# Mutating a helical minibinder against a Solirubrobacter diguanylate cyclase

The target was a sensor domain-containing diguanylate cyclase from Solirubrobacter, possibly only part of the full protein: MIDGLADPRRLAALAESGLIDTPPEAAFDRVTRLVAEVLHVPVALFTLVTADRQVFKSSVGVGDLRETPLSHSFCRHVVESGAPLEVVDARSHPKVHDNPSIIEHGIVAYLGVPLTTSDGIRLGALCAIDHEPRQWTGRDHGVLEDLAGAAMAEVELRRANRAVAEAAAELHFAATHDSLTRLGNRRALLEDLGQLLSEKRVATFALLDVHGMRAVNDQHGHQAGDELLMRLARRLETALVGDGHVYRLGGVQLCALLAETGPAASRIVSAASGALRSEEHAVGCRAATVELPREAKSVASVLRLADARLARYGHVATARA

The starting design was a minibinder of 63 residues: MEVLKYLIRRLFFALRFSPDKFSKEERREIKEEQKRIHKLLQRGLSSEELRRIRERLRRKYAR

Backbone model:
Amino acid sequence: MIDGLADPRRLAALAESGLIDTPPEAAFDRVTRLVAEVLHVPVALFTLVTADRQVFKSSVGVGDLRETPLSHSFCRHVVESGAPLEVVDARSHPKVHDNPSIIEHGIVAYLGVPLTTSDGIRLGALCAIDHEPRQWTGRDHGVLEDLAGAAMAEVELRRANRAVAEAAAELHFAATHDSLTRLGNRRALLEDLGQLLSEKRVATFALLDVHGMRAVNDQHGHQAGDELLMRLARRLETALVGDGHVYRLGGVQLCALLAETGPAASRIVSAASGALRSEEHAVGCRAATVELPREAKSVASVLRLADARLARYGHVATARA
Amino acid sequence: MEVLKYLIRRLFFALRFSPDKFSKEERREIKEEQKRIHKLLQRGLSSEELRRIRERLRRKYAR
């Protein structure tokens, strides 16, 4: 309990809340305005308490002040205890009578309730402050608790929306990337190639078939073959940076979409083939290219032509299948 | 974060295959920028660093 402000789970929740050092927002400004209007107080704060300071996500009655050190915070006591703090007159209150905010900011009366997540994490406090002594009523408590609950419902919705967006991004990433090599997968290639063809873009498709991997698998196990393919994929990606986008279609078939054509594309493909060789493992690469849109105008025809060209040039290496 | 690296790579795919939107000099500059960013991505950057890189690139090449 005494170390509650520094709790790593609490600090992570604060960082993920989107409330620290972010621009003002109507949802929270409405809450502090209602506190000030309904309770008839000159100051209302929606306060986040970090390990070393308090930050006002929303405020009424404090001008340009947006944060203070923890030494000036009454809200820290709400976070530490997890219970409301009621102060009739701070100048004689046992917890806060020596707080610099009494002199520097004129805080005399204070009522604060915790801003608590659905899983029990206390982010800060919603509070009402007066510059003269005040007897807080049960109605005052109820209003603050209701408004704090409404504000936290907004915070919880934001957390849920972010979690959904992150899960969707992860699913999309998994749907478009090869799990072993982290290159674009077959789906990613089909989408990108289809887009280039529909837009009639000038480009080169290169099919890159790695041979010799069966022998590596047979001799050293599938884990060793997988590790080799991962290394070759990294080398290919590095070799083509700036020149093209690389994919794994499956097994030992890699490919690239190149922005160049003609001799420039041939030089890039030679570099790609070199990146996919390993003398140590007797692994090499056969390549075939298709120029878009000149030689093929559909995804299916690009792939068929590339396969046909690979088979014609690859008869030396295909005996290993 | 692999998703952020992916999104940066997708940005460069769009830039590299949209030659009508960029001059010859700009296309050369995009290629060099992609090479510089690739080296940075090898360093294991934080999620915040990756977000800043992505936002800078989006602003720089907006069309």
């Amino acid at each position: 309990m005494i170390d509650g402000l520094a709790d790593p789970r609490r600090l992570a929740a604060l960082a993920e809340s989107g409330l620290i050092d972010t621009p003002p927002e109507a949802a929270f400004d409405r809450v502090t305005r209602l506190v000030a209007e309904v309770l008839h107080v000159p100051v209302a704060l929606f306060t986040l308490v970090t390990a070393d300071r308090q930050v006002f996500k929303s405020s009424v009655g404090v001008g340009d002040l947006r944060e203070t050190p923890l030494s000036h915070s009454f809200c820290r006591h709400v976070v530490e205890s997890g219970a409301p703090l009621e102060v009739v007159d701070a100048r004689s209150h046992p917890k806060v009578h020596d707080n610099p905010s009494i002199i520097e900011h004129g805080i005399v009366a204070y009522l604060g309730v915790p801003l608590t997540t659905s899983d029990g994490i206390r982010l800060g406090a919603l509070c009402a402050i007066d510059h003269e002594p005040r007897q807080w009523t049960g109605r005052d408590h109820g209003v603050l608790e209701d408004l704090a609950g409404a504000a936290m419902a907004e915070v919880e919705l934001r957390r849920a929306n972010r979690a959904v967006a992150e899960a969707a991004a992860e699913l999309h990433f998994a749907a478009t990337h090869d799990s072993l090599t982290r290159l674009g997968n077959r789906r990613a290639l089909l989408e990108d190639l289809g887009q280039l063809l529909s837009e009639k873009r000038v480009a080169t498709f290169a099919l890159l078939d790695v041979h010799g991997m069966r022998a590596v698998n047979d001799q050293h196990g599938h884990q060793a073959g997988d590790e080799l393919l991962m290394r070759l994929a990294r080398r290919l990606e590095t070799a083509l940076v700036g020149d093209g986008h690389v994919y794994r279609l499956g097994g030992v078939q890699l490919c690239a979409l190149l922005a160049e054509t003609g001799p420039a594309a041939s030089r890039i493909v030679s570099a790609a083939s070199g990146a996919l060789r390993s003398e140590e493992h007797a692994v090499g690469c056969r390549a075939a290219t298709v120029e878009l849109p000149r030689e093929a105008k559909s995804v299916a025809s690009v792939l068929r032509l590339a396969d046909a060209r690979l088979a014609r040039y690859g008869h030396v290496a295909t005996a290993r299948a | 974060m692999e998703v952020l690296k992916y999104l940066i790579r997708r940005l460069f795919f769009a830039l590299r295959f949209s030659p009508d939107k960029f001059s010859k000099e700009e296309r050369r500059e995009i290629k060099e920028e992609q090479k510089r960013i690739h080296k940075l991505l090898q360093r294991g950057l934080s999620s915040e660093e990756l977000r800043r890189i992505r936002e800078r690139l989006r602003r720089k090449y907006a069309r």

The binder's first helix ran from the target's Phe173, past Asp192, to a largely hydrophobic patch around Leu196 and Leu257. Its second helix met the target's Thr238 and the loop from Val241 to Asp243. Throughout, residues with three-digit numbers belong to the target and the others to the binder. All structures and binding outcomes here were predicted by computation, and none was measured.

## Along the two binding helices

Trial 1 changed serine 18 to alanine and proline 19 to arginine, and predicted affinity was about the same. Both original residues had only grazed the target's Arg201. Ala18 did likewise, while Arg19 formed a hydrogen bond to the backbone of Ala259. The new bond came with no net benefit, and the starting design was kept.

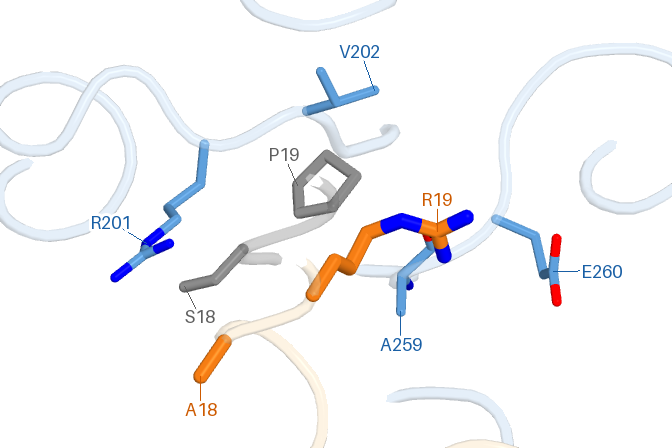
Serine 18 to alanine and proline 19 to arginine near Arg201, Ala259 and Glu260, with old side chains gray, new ones orange and target residues blue. In every panel, a dashed line is a polar contact in that particular model; a bond that most other predictions lack is treated as absent in the text.

Trial 2 paired phenylalanine 13 to serine with histidine 38 to glutamine. Computed binding was far weaker. Phe13 had rested against the target's Asp192, Leu196 and His245, while His38 had hydrogen-bonded to Thr238 and touched Val241. The variant could not be placed reliably, and either mutation could have been responsible.

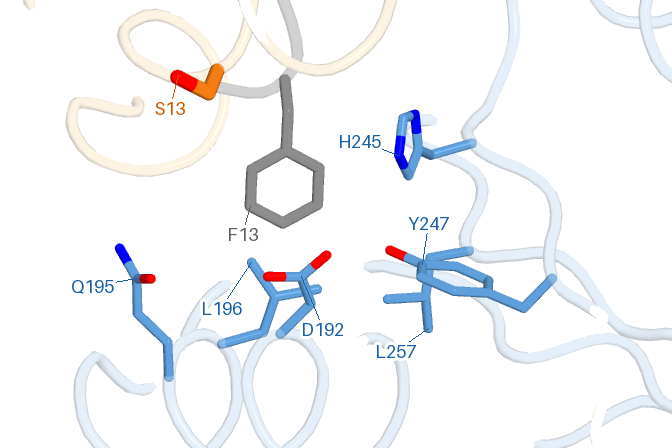
Phenylalanine 13 to serine, overlaid on the earlier design's pose, near target Asp192, Leu196 and His245.

Trial 3 changed only histidine 38 to leucine, and the predicted grip was much looser. No dependable binding position emerged. Leucine could in principle pack against the target's Val241, but its side chain cannot hydrogen-bond to Thr238, suggesting that histidine's polarity or flat shape mattered here.

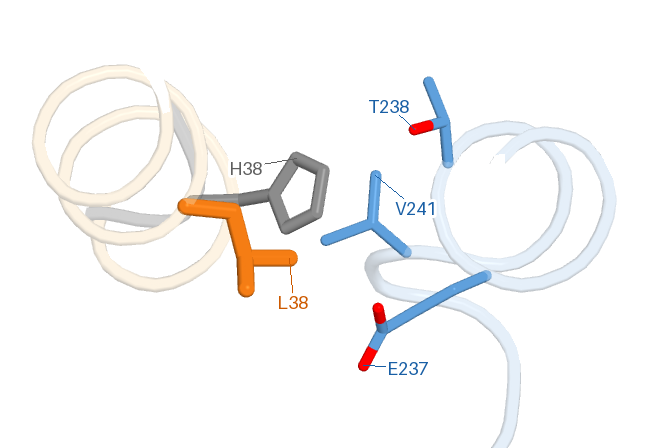
Histidine 38 to leucine, overlaid on the earlier design's pose, beside target Glu237, Thr238 and Val241.

Trial 4 combined glutamate 2 to histidine with phenylalanine 17 to alanine. Predicted affinity worsened sharply. Glu2 had touched the target's Phe173, and Phe17 had nestled among Leu196, Ala203, Leu257, Leu258 and Ala259. Alanine's methyl group would leave much of that patch uncovered, a plausible cause, although the variant's placement was uncertain and the mutations were not separated.

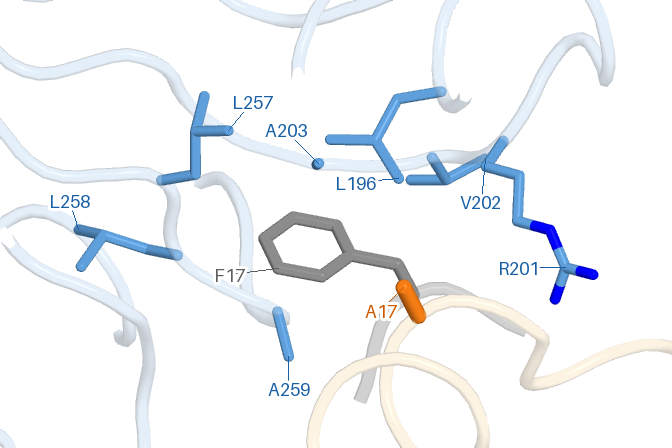
Phenylalanine 17 to alanine among target Leu196, Ala203, Leu257 and Leu258.

Trial 5 changed tyrosine 6 to tryptophan and phenylalanine 13 to valine, giving much weaker computed binding. Tyr6 had lain against the target's Phe173 and His177, and the variant found no convincing fit. A bulkier ring may have crowded that surface, or valine may have been too short to replace Phe13 against Leu196 and His245. The starting design remained the best design so far.

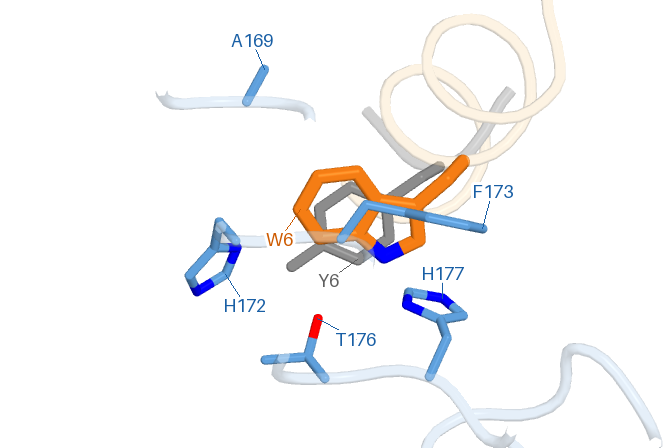
Tyrosine 6 to tryptophan near target His172, Phe173 and His177.

## The middle of the first helix and the neighboring target loop

Trial 6 changed leucine 7 to arginine and arginine 9 to lysine. The modelled grip was tighter than before. Leu7 had made no lasting contact, and Arg7 only brushed the target's Ala169. Arg9 had skimmed Glu237 and His245, whereas Lys9 formed a salt bridge with Glu237. The shorter lysine may have placed its positive charge better, though neither mutation was tested alone. Both were carried forward in the best design so far.

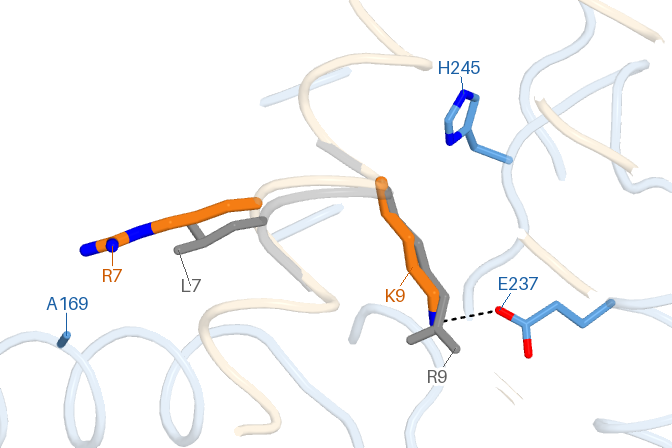
Leucine 7 to arginine and arginine 9 to lysine, with target Ala169, Glu237 and His245.

Trial 7 changed phenylalanine 17 to valine, and predicted affinity fell steeply. Val17 touched the target's Leu196, Arg201 and Ala259, but lost the packing against Ala203, Leu257 and Leu258 and the backbone hydrogen bond to Arg201. A distant salt bridge between the binder's Glu2 and the target's Arg182 also disappeared. Being hydrophobic was apparently not enough without the reach to cover the patch.

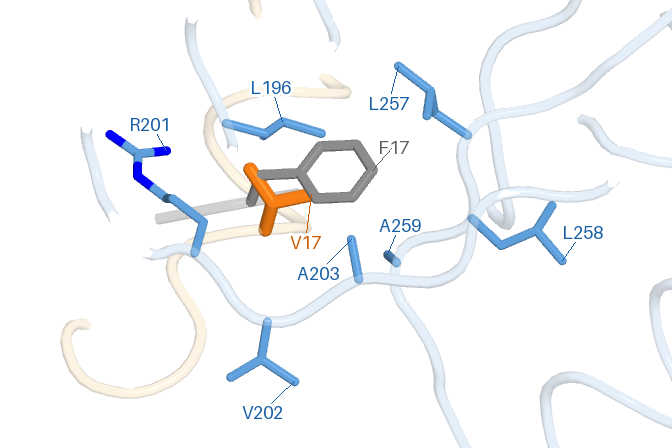
Phenylalanine 17 to valine among target Leu196, Arg201, Leu257 and Ala259.

Trial 8 paired arginine 10 to lysine with proline 19 to alanine. Computed binding was essentially unaltered. Lys10 preserved the salt bridge to the target's Asp192, suggesting that either positive side chain could serve, and Ala19 gave up only a faint contact with Arg201. Neither mutation was kept.

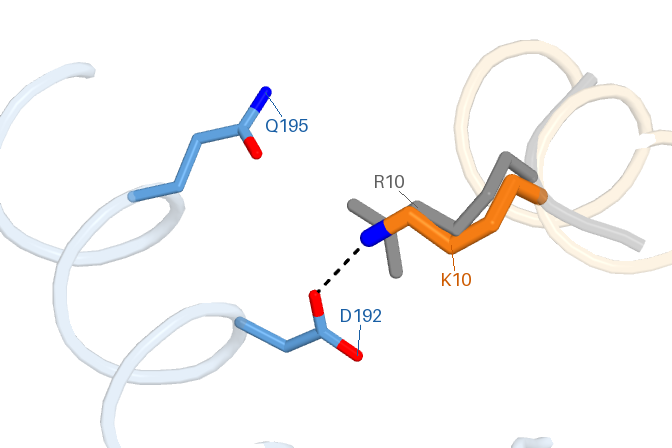
Arginine 10 to lysine beside target Asp192 and Gln195.

Trial 9 changed lysine 35 to valine, leaving the predicted grip about as tight as before. Both side chains merely brushed the target's Val241, which probably explained why such different chemistry made so little difference. Lys35 stayed.

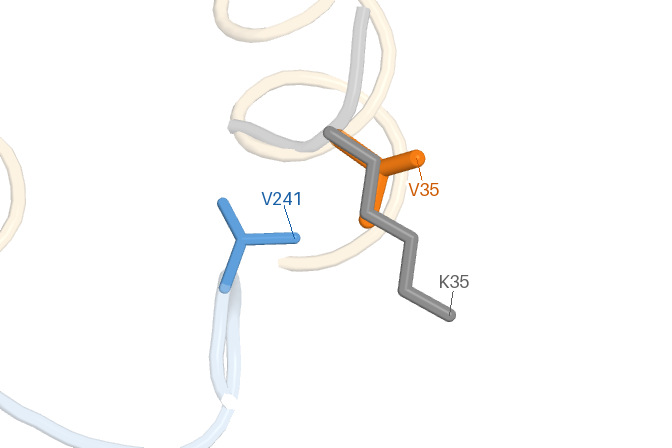
Lysine 35 to valine next to target Val241.

Trial 10 changed phenylalanine 13 to histidine and glutamine 34 to threonine. Predicted affinity worsened greatly. His13 only grazed the target's Asp192, His245 and Tyr247 and no longer reached Leu196. Thr34 kept glutamine's contact with Gly242 but lost Val241. The binder's Arg16 gained a salt bridge to Glu260, which seemingly could not offset the poorer packing.

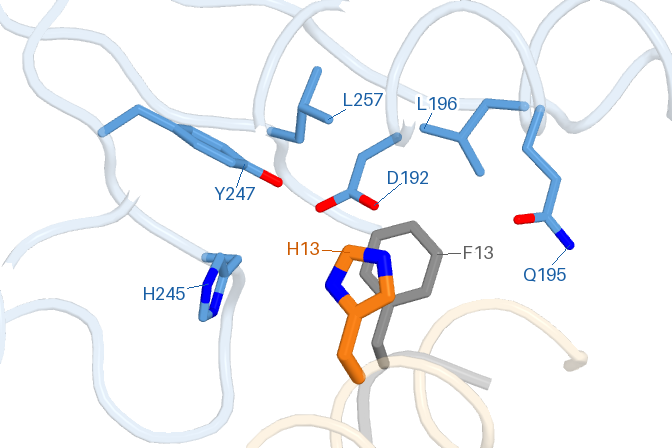
Phenylalanine 13 to histidine near target Asp192, Leu196, His245 and Tyr247.

Trial 11 combined phenylalanine 12 to histidine with lysine 35 to asparagine, and computed binding was far weaker. The variant had no trustworthy placement. Phe12 had made only glancing contact with the target's His245, as had Lys35 with Val241, so the contacts did not explain the loss.

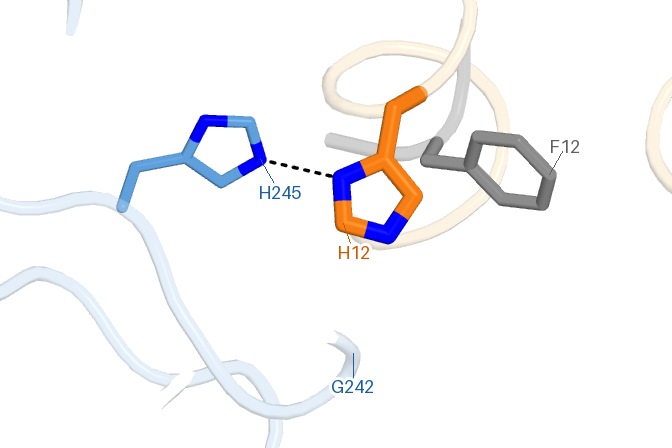
Phenylalanine 12 to histidine near target Gly242 and His245.

## The hydrophobic patch and its rim

Trial 12 changed phenylalanine 13 to glutamine and phenylalanine 17 to tryptophan. The modelled grip was looser. Gln13 packed only against the target's His245. Trp17 kept Leu196, Leu257, Ala259 and the backbone hydrogen bond to Arg201, but lost Ala203 and Leu258, and the binder's Glu2 lost its bridge to Arg182. The setback was smaller than with valine at position 17, perhaps because a large ring still covered part of the patch. The trial 6 variant remained the best design so far.

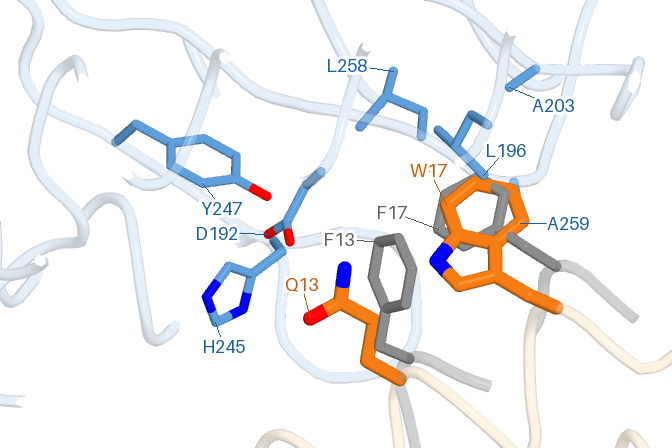
Phenylalanine 13 to glutamine and phenylalanine 17 to tryptophan, with target Leu196, His245 and Ala259.

Trial 13 paired proline 19 to arginine with glutamine 34 to methionine, and predicted affinity improved. Arg19 replaced proline's faint contact at the target's Arg201 with a salt bridge to Glu260, while Met34 touched Val241 and Gly242 more lightly than glutamine had. The binder's Arg16 traded its hydrogen bond to the backbone of Gly242 for bonds to the backbones of Val241 and Gly244, and also packed against Gly244.

The bridge, the rearrangement or both may have helped. Arg19 had brought no net gain in trial 1, in a different setting and without this bridge, so neither mutation could take sole credit. Both entered the best design so far.

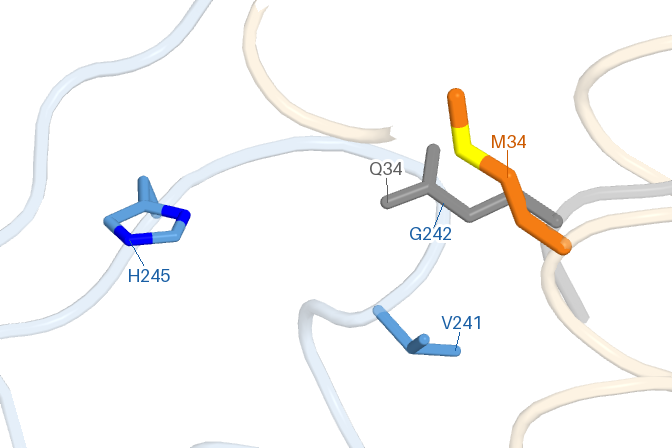
Glutamine 34 to methionine beside target Val241, Gly242 and His245.

Trial 14 changed phenylalanine 12 to arginine and phenylalanine 17 to tyrosine. Computed binding was much weaker. Phe12 had by now settled against the target's Val241, and Phe17 still covered the patch around Leu257. The variant could not be positioned with confidence. Burying a charge or a hydroxyl group without a partner is costly, so either mutation may have been unsuited to these nonpolar surfaces.

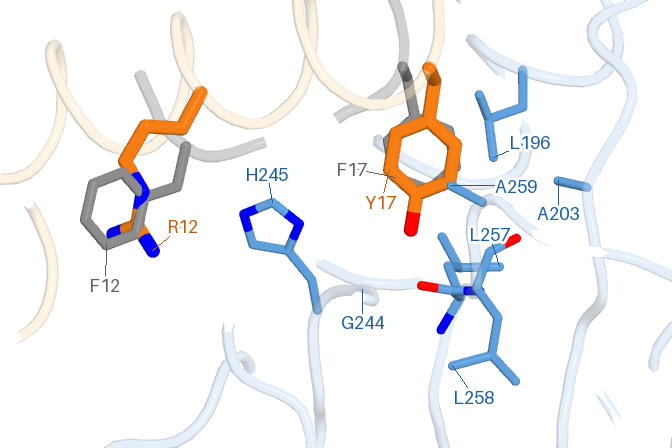
Phenylalanine 12 to arginine and phenylalanine 17 to tyrosine near target Leu196, Gly244, His245 and Leu257.

## The target helices bearing Asp192 and Phe173

Trial 15 changed arginine 10 to glutamine, and the predicted grip was far looser. Neutral Gln10 lost the salt bridge to the target's Asp192 and made no stable contact in its place. The binder's Arg16 also lost hydrogen bonds to the Val241 backbone and His245, and Arg19 lost its bridge to Glu260. New packing of Phe13 against Leu257, Arg16 against Ala259 and Met34 against Gly242 did not compensate. Together with the tolerance of lysine in trial 8, this pointed to positive charge as the important property. Arg10 stayed.

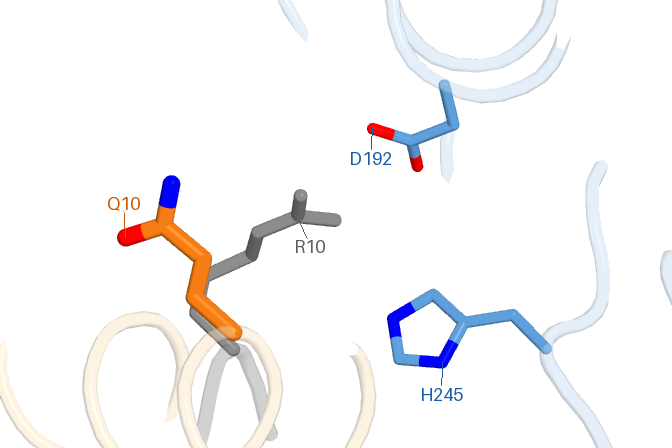
Arginine 10 to glutamine beside target Asp192 and His245.

Trial 16 changed tyrosine 6 to serine, and predicted affinity improved. Tyr6 had lain against the target's His172, Phe173 and His177, whereas Ser6 touched only Phe173. The contacts alone did not explain the gain, although a smaller side chain may have let the helix sit more comfortably. The mutation was kept.

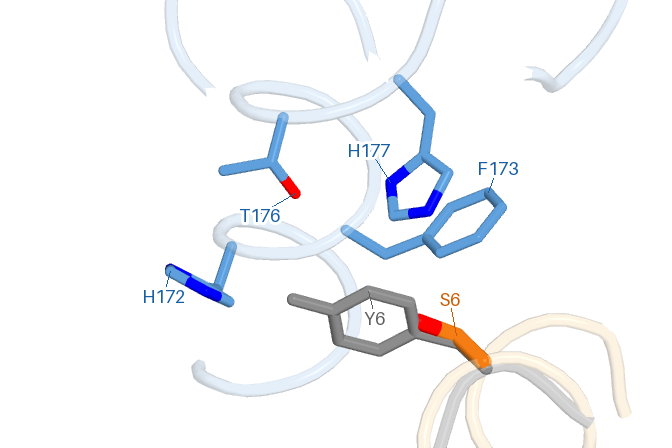
Tyrosine 6 to serine near target His172, Phe173 and His177.

## The whole interface

The trial 16 variant was the best design overall: MEVLKSRIKRLFFALRFSRDKFSKEERREIKEEMKRIHKLLQRGLSSEELRRIRERLRRKYAR

It carried tyrosine 6 to serine, leucine 7 to arginine, arginine 9 to lysine, proline 19 to arginine and glutamine 34 to methionine. Its predicted binding was far better than the starting design's, and its interface was modelled with confidence.

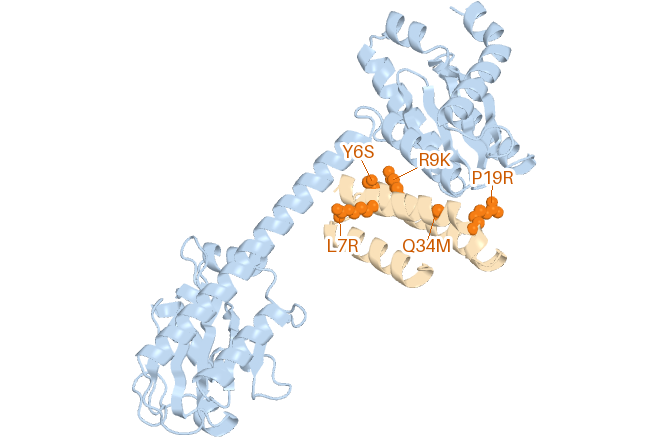
The final complex, with the target pale blue, the binder pale orange and the side chains that differ from the start as orange spheres.

The predictions favored a hydrophobic center flanked by polar contacts. Single mutations gave the clearest support for phenylalanine at binder position 17, covering the target's Leu196 and Leu257 patch, a positive charge at 10 facing Asp192, and histidine at 38 against Thr238. Phenylalanines at 13 and 12 also appeared preferable, though they were only ever replaced alongside other mutations.

Around that center, the favored design paired Lys9 with the target's Glu237 and Arg19 with Glu260, each introduced with a companion mutation. Arg16 hydrogen-bonded to the loop around Gly244, while Glu2, Asp20 and Lys31 formed salt bridges with Arg182, Arg201 and Asp243, respectively, none tested in isolation. Serine was preferred to tyrosine at position 6, and position 35 tolerated valine. The predictions argued against shrinking the central phenylalanines or making them more polar, neutralizing position 10, and replacing His38 with a purely hydrophobic side chain such as leucine.